User: The target is a PqqD family peptide modification chaperone from Actinomycetota.

Target sequence: MTISADTVVGRADVVWRRTFDRVLVRVPGEGVVVELAGTAVALWDRVEQPCRFDDLCAELAGRHGADLGTVTADVAAAVGELTAGGVLDGG

Starting nanobody, numbered sequentially along the chain: QVQLQESGGGLVQAGGSLRLSCAASGRTFSIDTMGWFRQAPGKEREFVAAVYWGNGDTYNADSVKGRFTISRDNAKNTVSLQMNSLKPEDTAVYYCAAEDRRGEFFMYILYWGQGTQVTVSS

Predicted structure:
Amino acid sequence: MTISADTVVGRADVVWRRTFDRVLVRVPGEGVVVELAGTAVALWDRVEQPCRFDDLCAELAGRHGADLGTVTADVAAAVGELTAGGVLDGG
Amino acid sequence: QVQLQESGGGLVQAGGSLRLSCAASGRTFSIDTMGWFRQAPGKEREFVAAVYWGNGDTYNADSVKGRFTISRDNAKNTVSLQMNSLKPEDTAVYYCAAEDRRGEFFMYILYWGQGTQVTVSS
């Protein structure tokens, strides 16, 4: 899946539970539970409202004081994986 | 979509052996670590054993050292847990887990199987 700067990223219609430092997600029809931790939780929190990919990366980089190029690469990989798994919606 | 297919659980007498297997299939993701956790009734889920996919290093909880051996098959994205000298206290639901970790931004995505019951009778 190719993600462009203007791809809108949001949460899919899933069952989820948030603790202090983790999110547990169950995608209907799937046999696995997905657990998000570390900065993946910040990603999940930010897309409570749909967000452009470039804005998502910029906000996460700014919040964590991290290099935008590094953040963009890692967020692209995470969004690709989570969209393919039905945890997020892309586009 | 990612799937973790667990097998090998069951009922066994104390002193016996079982071999658990877990295959990751569907979408291929970049596995960093695969392993096993267990949860007995009324207890928190606890770590049992894991293997790092890159260098093959393995780690076991102290409670299972010398009795359980974890191994991997990179070509099949499969991890196995050989459980010998089983004790009643090993009775639990055993969960396969696979971690997809990438980059330096510390984004962690962990996948959990449905679990397989292991029951050790005295």

All structures and binding outcomes here are computed rather than measured.

The first mutant is M107T+I109N, in the nanobody's CDR3. M107 packs against target T39, A40, L43, V75 and A78, and I109 against L36, A78 and L82. What happens?

Model: It is predicted to bind much more weakly than the starting design, our baseline, and cannot be placed reliably. Small polar side chains probably suit this largely hydrophobic patch poorly, though either substitution could be responsible.

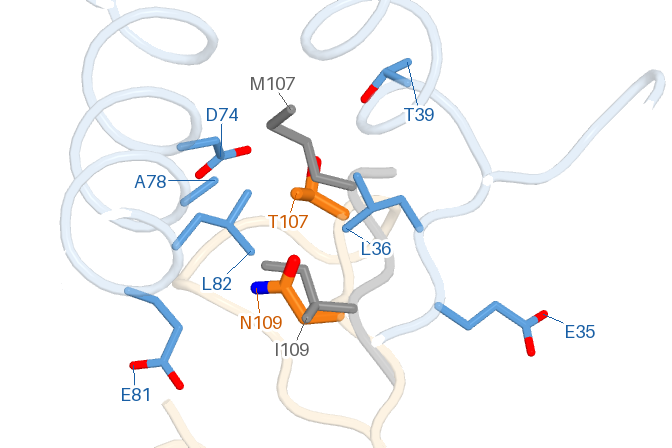
M107T+I109N overlaid on the baseline pose near L36, T39, A78 and L82, with old side chains gray, new ones orange and target residues blue. Dashes in these pictures mark polar contacts in a single prediction; a bond that most other predictions lack is treated as absent in the text.

User: What about F105R+I109R? Besides I109, this replaces a CDR3 ring nestled among target T39, L60, H64, A66, V71, D74 and V75.

Model: Predicted binding is far weaker, with no dependable pose. Both sites are mostly nonpolar, so burying charges there is likely costly.

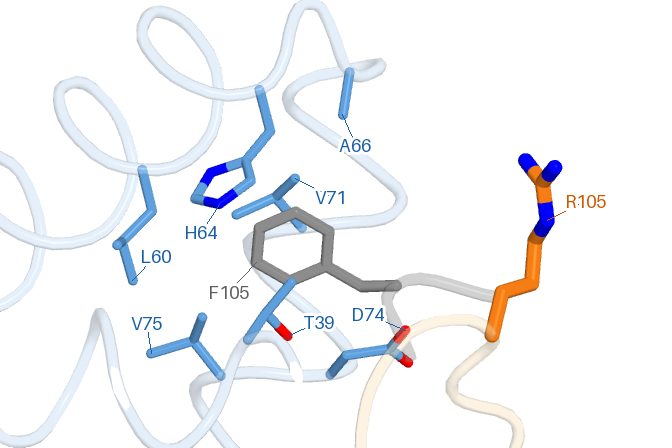
F105R overlaid on the baseline pose among target L60, H64, V71 and V75.

User: And L110T? L110, in CDR3, pairs its backbone with target E35.

Model: This mutant is predicted to bind more tightly and becomes the baseline. The backbone hydrogen bond stays and I109 loses contact with target A78, so contacts don't explain the gain. Beta-branched threonine may favor the extended shape needed to pair with the target's strand.

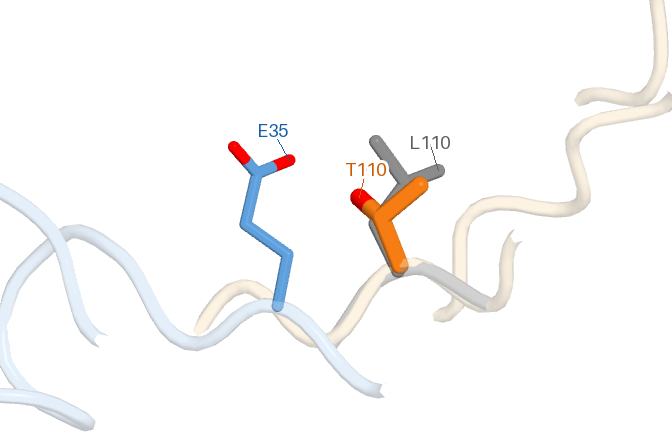
L110T beside target E35.

User: What does F105D do in the target pocket where the ring touches L60, H64 and V71?

Model: It is predicted to bind much more weakly, and no convincing complex forms. This single substitution shows that F105 matters. Aspartate presumably leaves the pocket underfilled and brings negative charge near target D74.

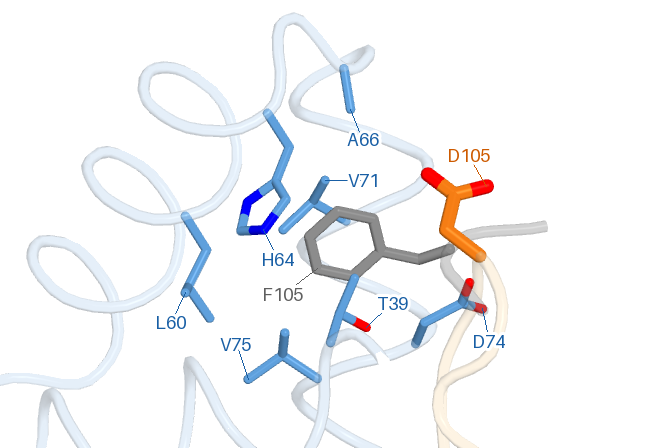
F105D overlaid on the baseline pose among target L60, H64, V71 and D74.

User: How about R102S+G103D in CDR3? R102 touches target A77 and forms a salt bridge with E81, while G103 grazes D74.

Model: Much weaker binding is predicted, and the pose is uncertain. The pair removes a positive charge and adds a negative one beside an acidic stretch of target helix, so repulsion is plausible.

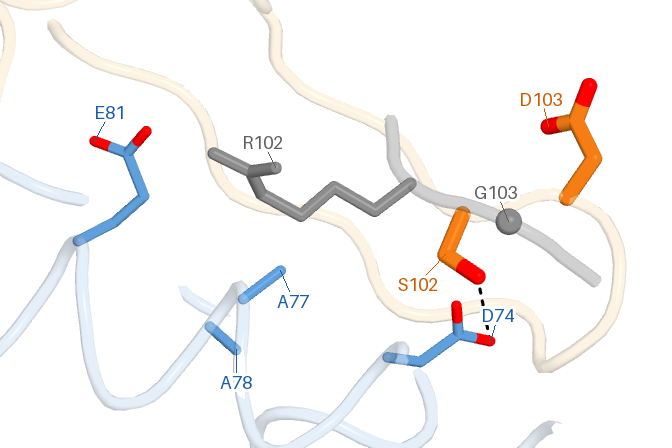
R102S+G103D near target D74, A77 and E81.

User: Next is Y108V+I109L. Y108, in CDR3, pairs its backbone with target A37 and rests on A37 and G38. I109 touches L36 and L82.

Model: The mutant is predicted to bind more weakly. V108 keeps its A37 contacts but misses G38, and L109 reaches only L82. Isoleucine's shape may fit better than leucine's, but the two effects aren't separated.

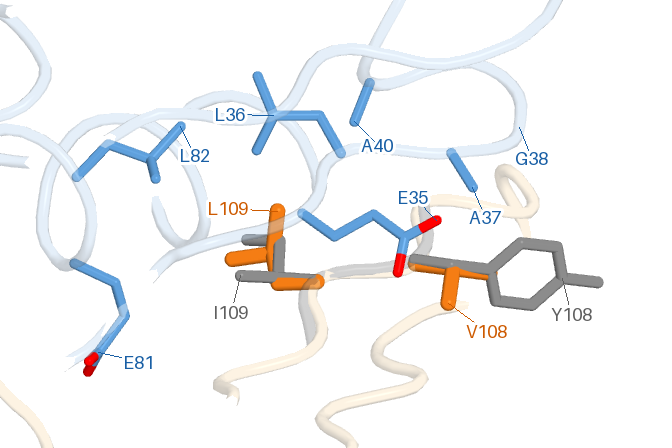
Y108V+I109L near target L36, A37, G38 and L82.

User: And M107Y+Y111S? M107 lies between the target helices carrying A40 and A78. Y111, in CDR3, packs on target V34 and E81 and hydrogen-bonds to E81.

Model: Predicted binding drops sharply, leaving no trustworthy pose. Tyrosine could crowd the space at 107, while serine could be too short at 111.

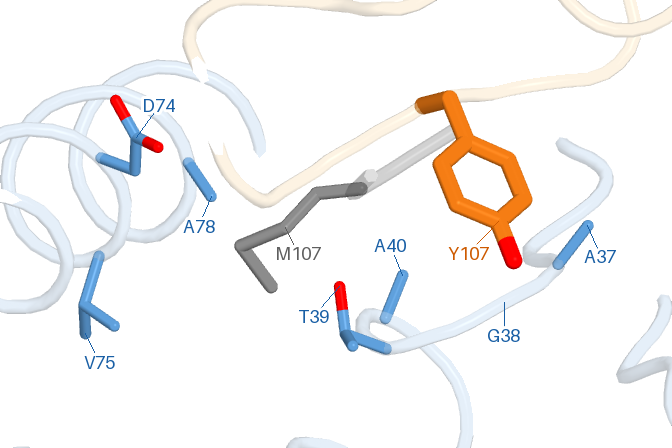
M107Y near target T39, A40, V75 and A78.

User: What about D100N+E104Y in CDR3? D100 sits near the like charge of target E81, and E104's backbone hydrogen-bonds to D74.

Model: Predicted binding is about the same, so the baseline stands. N100 hydrogen-bonds to E81, but Y104 only brushes D74, and the nanobody loses packing on target V75, A78 and G38. Gains and losses may cancel.

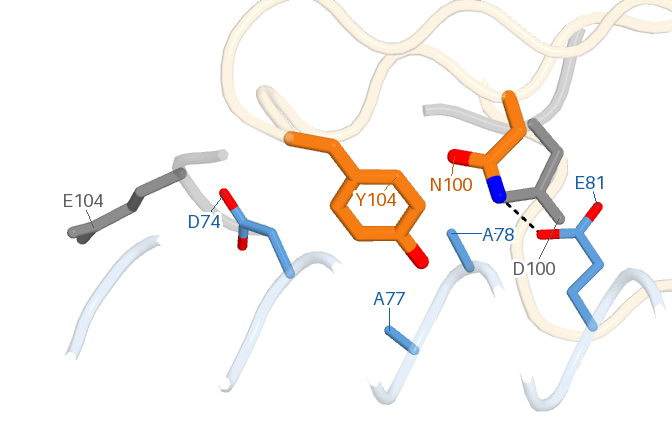
D100N+E104Y near target D74 and E81, with the old binder overlaid on the new pose.

User: What if Y111S comes alone, replacing the ring that contacts target V34 and E81?

Model: It is predicted to bind far more weakly, without a reliable placement. Serine probably can neither cover V34 nor reach E81. This alone could account for the M107Y+Y111S result, which leaves M107Y's effect unknown.

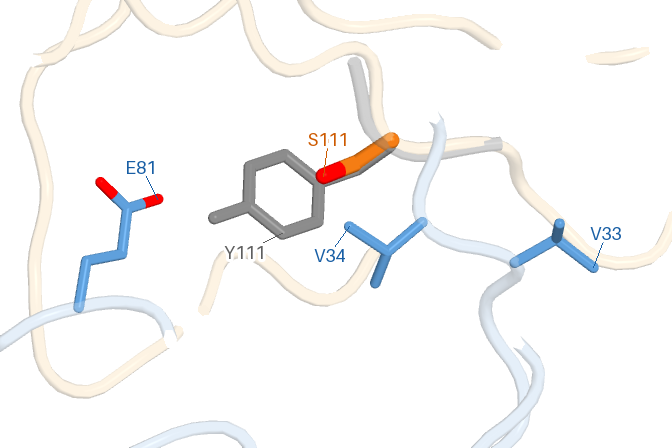
Y111S overlaid on the baseline pose near target V33, V34 and E81.

User: How does Y108G+I109F fare? The old residues rest on target A37 and G38, and on L36 and L82, respectively.

Model: The prediction is much weaker binding and no well-defined complex. Glycine may loosen the paired backbone, and phenylalanine may be too bulky for isoleucine's place.

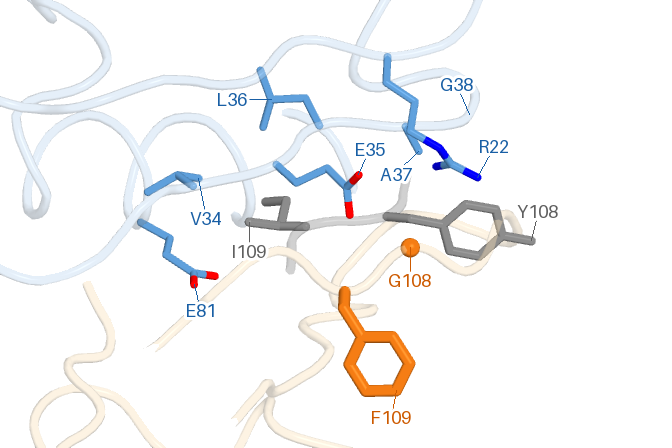
Y108G+I109F overlaid on the baseline pose near target L36, A37 and G38.

User: And D100T+M107L? D100 is close to target E81, and M107 touches T39, A40, L43, D74, V75 and A78.

Model: Tighter binding is predicted, making this the baseline. T100 lightly touches E81, L107 packs on A40, V75 and A78, and I109 regains target A78. Removing charge repulsion may help, as may a less flexible hydrophobic side chain at 107, but neither is isolated.

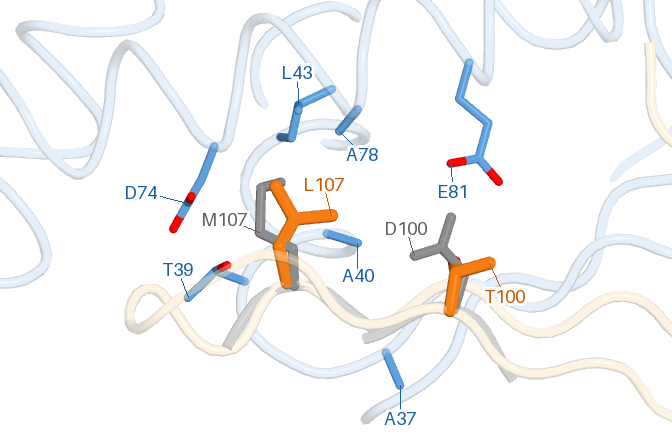
D100T+M107L near target A40, A78 and E81.

User: What about F106K+Y108D? F106, in CDR3, holds target T39 through backbone hydrogen bonds, and Y108 contacts A37 and G38.

Model: Predicted binding is essentially unchanged, and neither substitution is kept. Both backbones retain their bonds. D108 loses G38, while L107 picks up target T39, L43 and D74. These two positions seem to work largely through the backbone, which would explain their tolerating charges here.

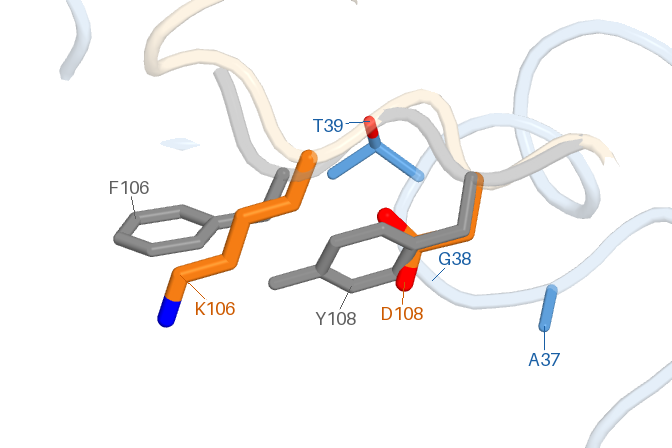
F106K+Y108D beside target A37, G38 and T39.

User: And R27N+Y108H? R27, in CDR1, has no consistent target contact in this baseline, and Y108 lies on target A37 and G38.

Model: This one is predicted to bind more weakly. N27 makes no lasting contact either, H108 keeps A37 but loses G38, and L107 trades target A78 for T39 and D74. The contacts give no clear explanation, since D108 also lost G38 in a mutant that held level.

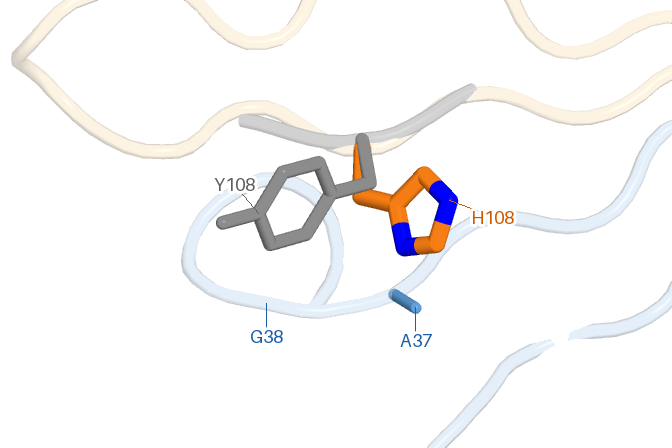
Y108H beside target A37 and G38.

User: What does R102Q do? R102 packs on target D74 and A77 and forms a salt bridge with E81.

Model: Little changes in predicted binding, so the baseline stays. Q102 has no stable contact, but the nanobody's R27 takes up a salt bridge with E81, perhaps compensating. That makes G103D the likelier cause of the earlier R102S+G103D loss.

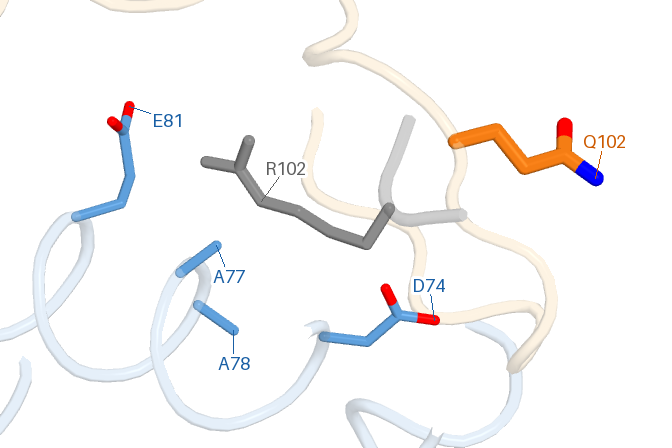
R102Q near target D74, A77 and E81.

User: What about reverting with T110L? T110's backbone pairs with target E35.

Model: The reversion is predicted to bind more weakly, although the hydrogen bond persists. Threonine is thus favored over leucine in two backgrounds, consistent with a preference for a strand-forming residue.

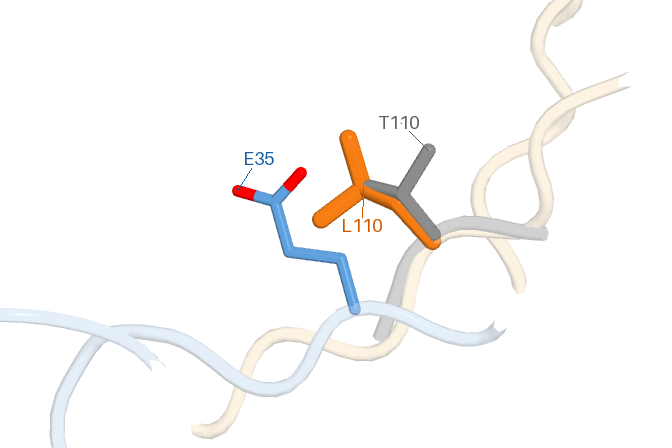
T110L beside target E35.

User: And L107A+T110S? L107 packs on target A40, V75 and A78, and T110 pairs with E35.

Model: Binding is predicted to be much weaker. S110 still pairs with E35, but A107 packs only on A40. The nanobody's F106 also loses its backbone pairing with target T39, and Q1 leaves target E30. A cavity at 107 is a likely cause, though losing the branch at 110 may contribute.

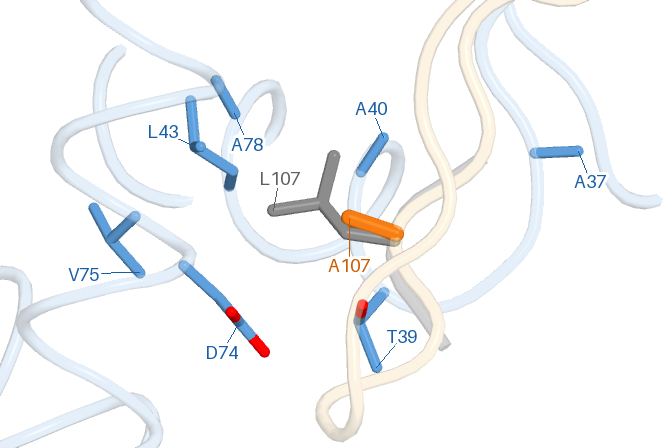
L107A near target A40, V75 and A78.

User: How about L107S alone, at that same site against target A40, V75 and A78?

Model: It is predicted to bind much more weakly. S107 loses all three contacts, instead touching target G38 and hydrogen-bonding to T39's backbone. The nanobody's F106 gives up its T39 hydrogen bonds to pack on T39, A40 and L43, and F105 loses V75. The loop apparently rearranges without a sizeable hydrophobic anchor at 107.

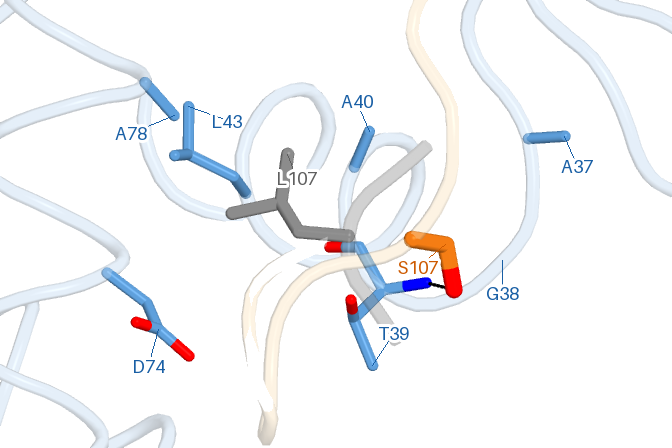
L107S near target G38, T39, A40 and A78.

User: What about G103Y+F106K? G103 just skims target D74, and F106's backbone bonds to T39.

Model: The mutant is predicted to bind more tightly and becomes the baseline. Y103 lies across target D74, A77 and A78 and hydrogen-bonds to E81. K106 keeps the T39 bonds, and R27 gains one to target E81's backbone. The tyrosine's added contacts are the likelier reason, although it is never tested alone.

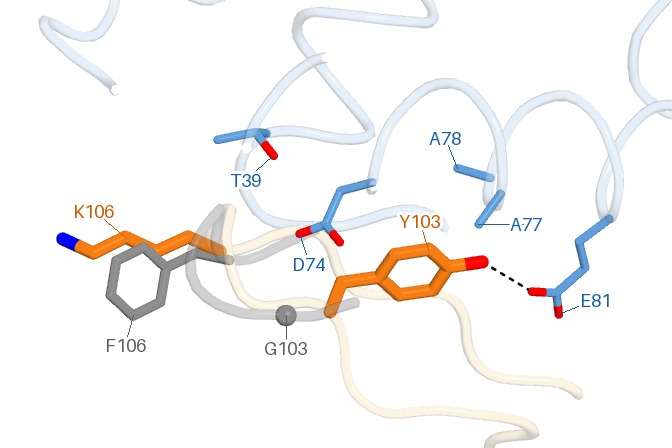
G103Y+F106K near target T39, D74, A77, A78 and E81.

User: Which design is best overall, and what does this target want from a binder?

Model: The best carries D100T+G103Y+F106K+M107L+L110T. It is predicted to bind much more tightly than the start, with a confidently modelled interface.

Final sequence: QVQLQESGGGLVQAGGSLRLSCAASGRTFSIDTMGWFRQAPGKEREFVAAVYWGNGDTYNADSVKGRFTISRDNAKNTVSLQMNSLKPEDTAVYYCAAETRRYEFKLYITYWGQGTQVTVSS

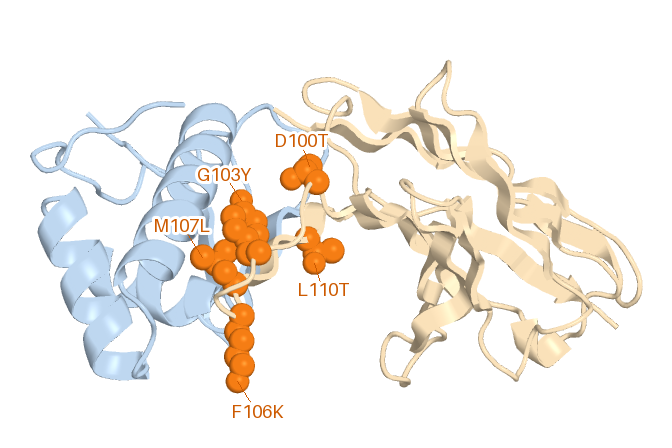
The whole final complex, with the target pale blue, the binder pale orange and side chains that differ from the start as orange spheres.

The predictions favor a CDR3 that pairs its backbone with the target while anchoring hydrophobic side chains beside it. Nanobody residues 106, 108, 110 and framework W112 pair with target T39, A37, E35 and V33. Threonine is preferred to leucine at 110, while 106 accepts lysine and 108 gives mixed results.

The clearest anchors are F105 in the pocket around target L60, H64 and V71, leucine or methionine at 107 against A40 and A78, and Y111 against V34 and E81. Isoleucine appears to suit 109, against target L36 and L82, though it is only ever changed alongside another residue. Along the target helix bearing D74 and E81, the favored design has neutral threonine at 100 and tyrosine at 103, each hydrogen-bonding to E81.

The predictions argue against small polar or charged residues at the anchors and, less firmly, against bulky replacements at 109 or negative charge facing target D74 and E81.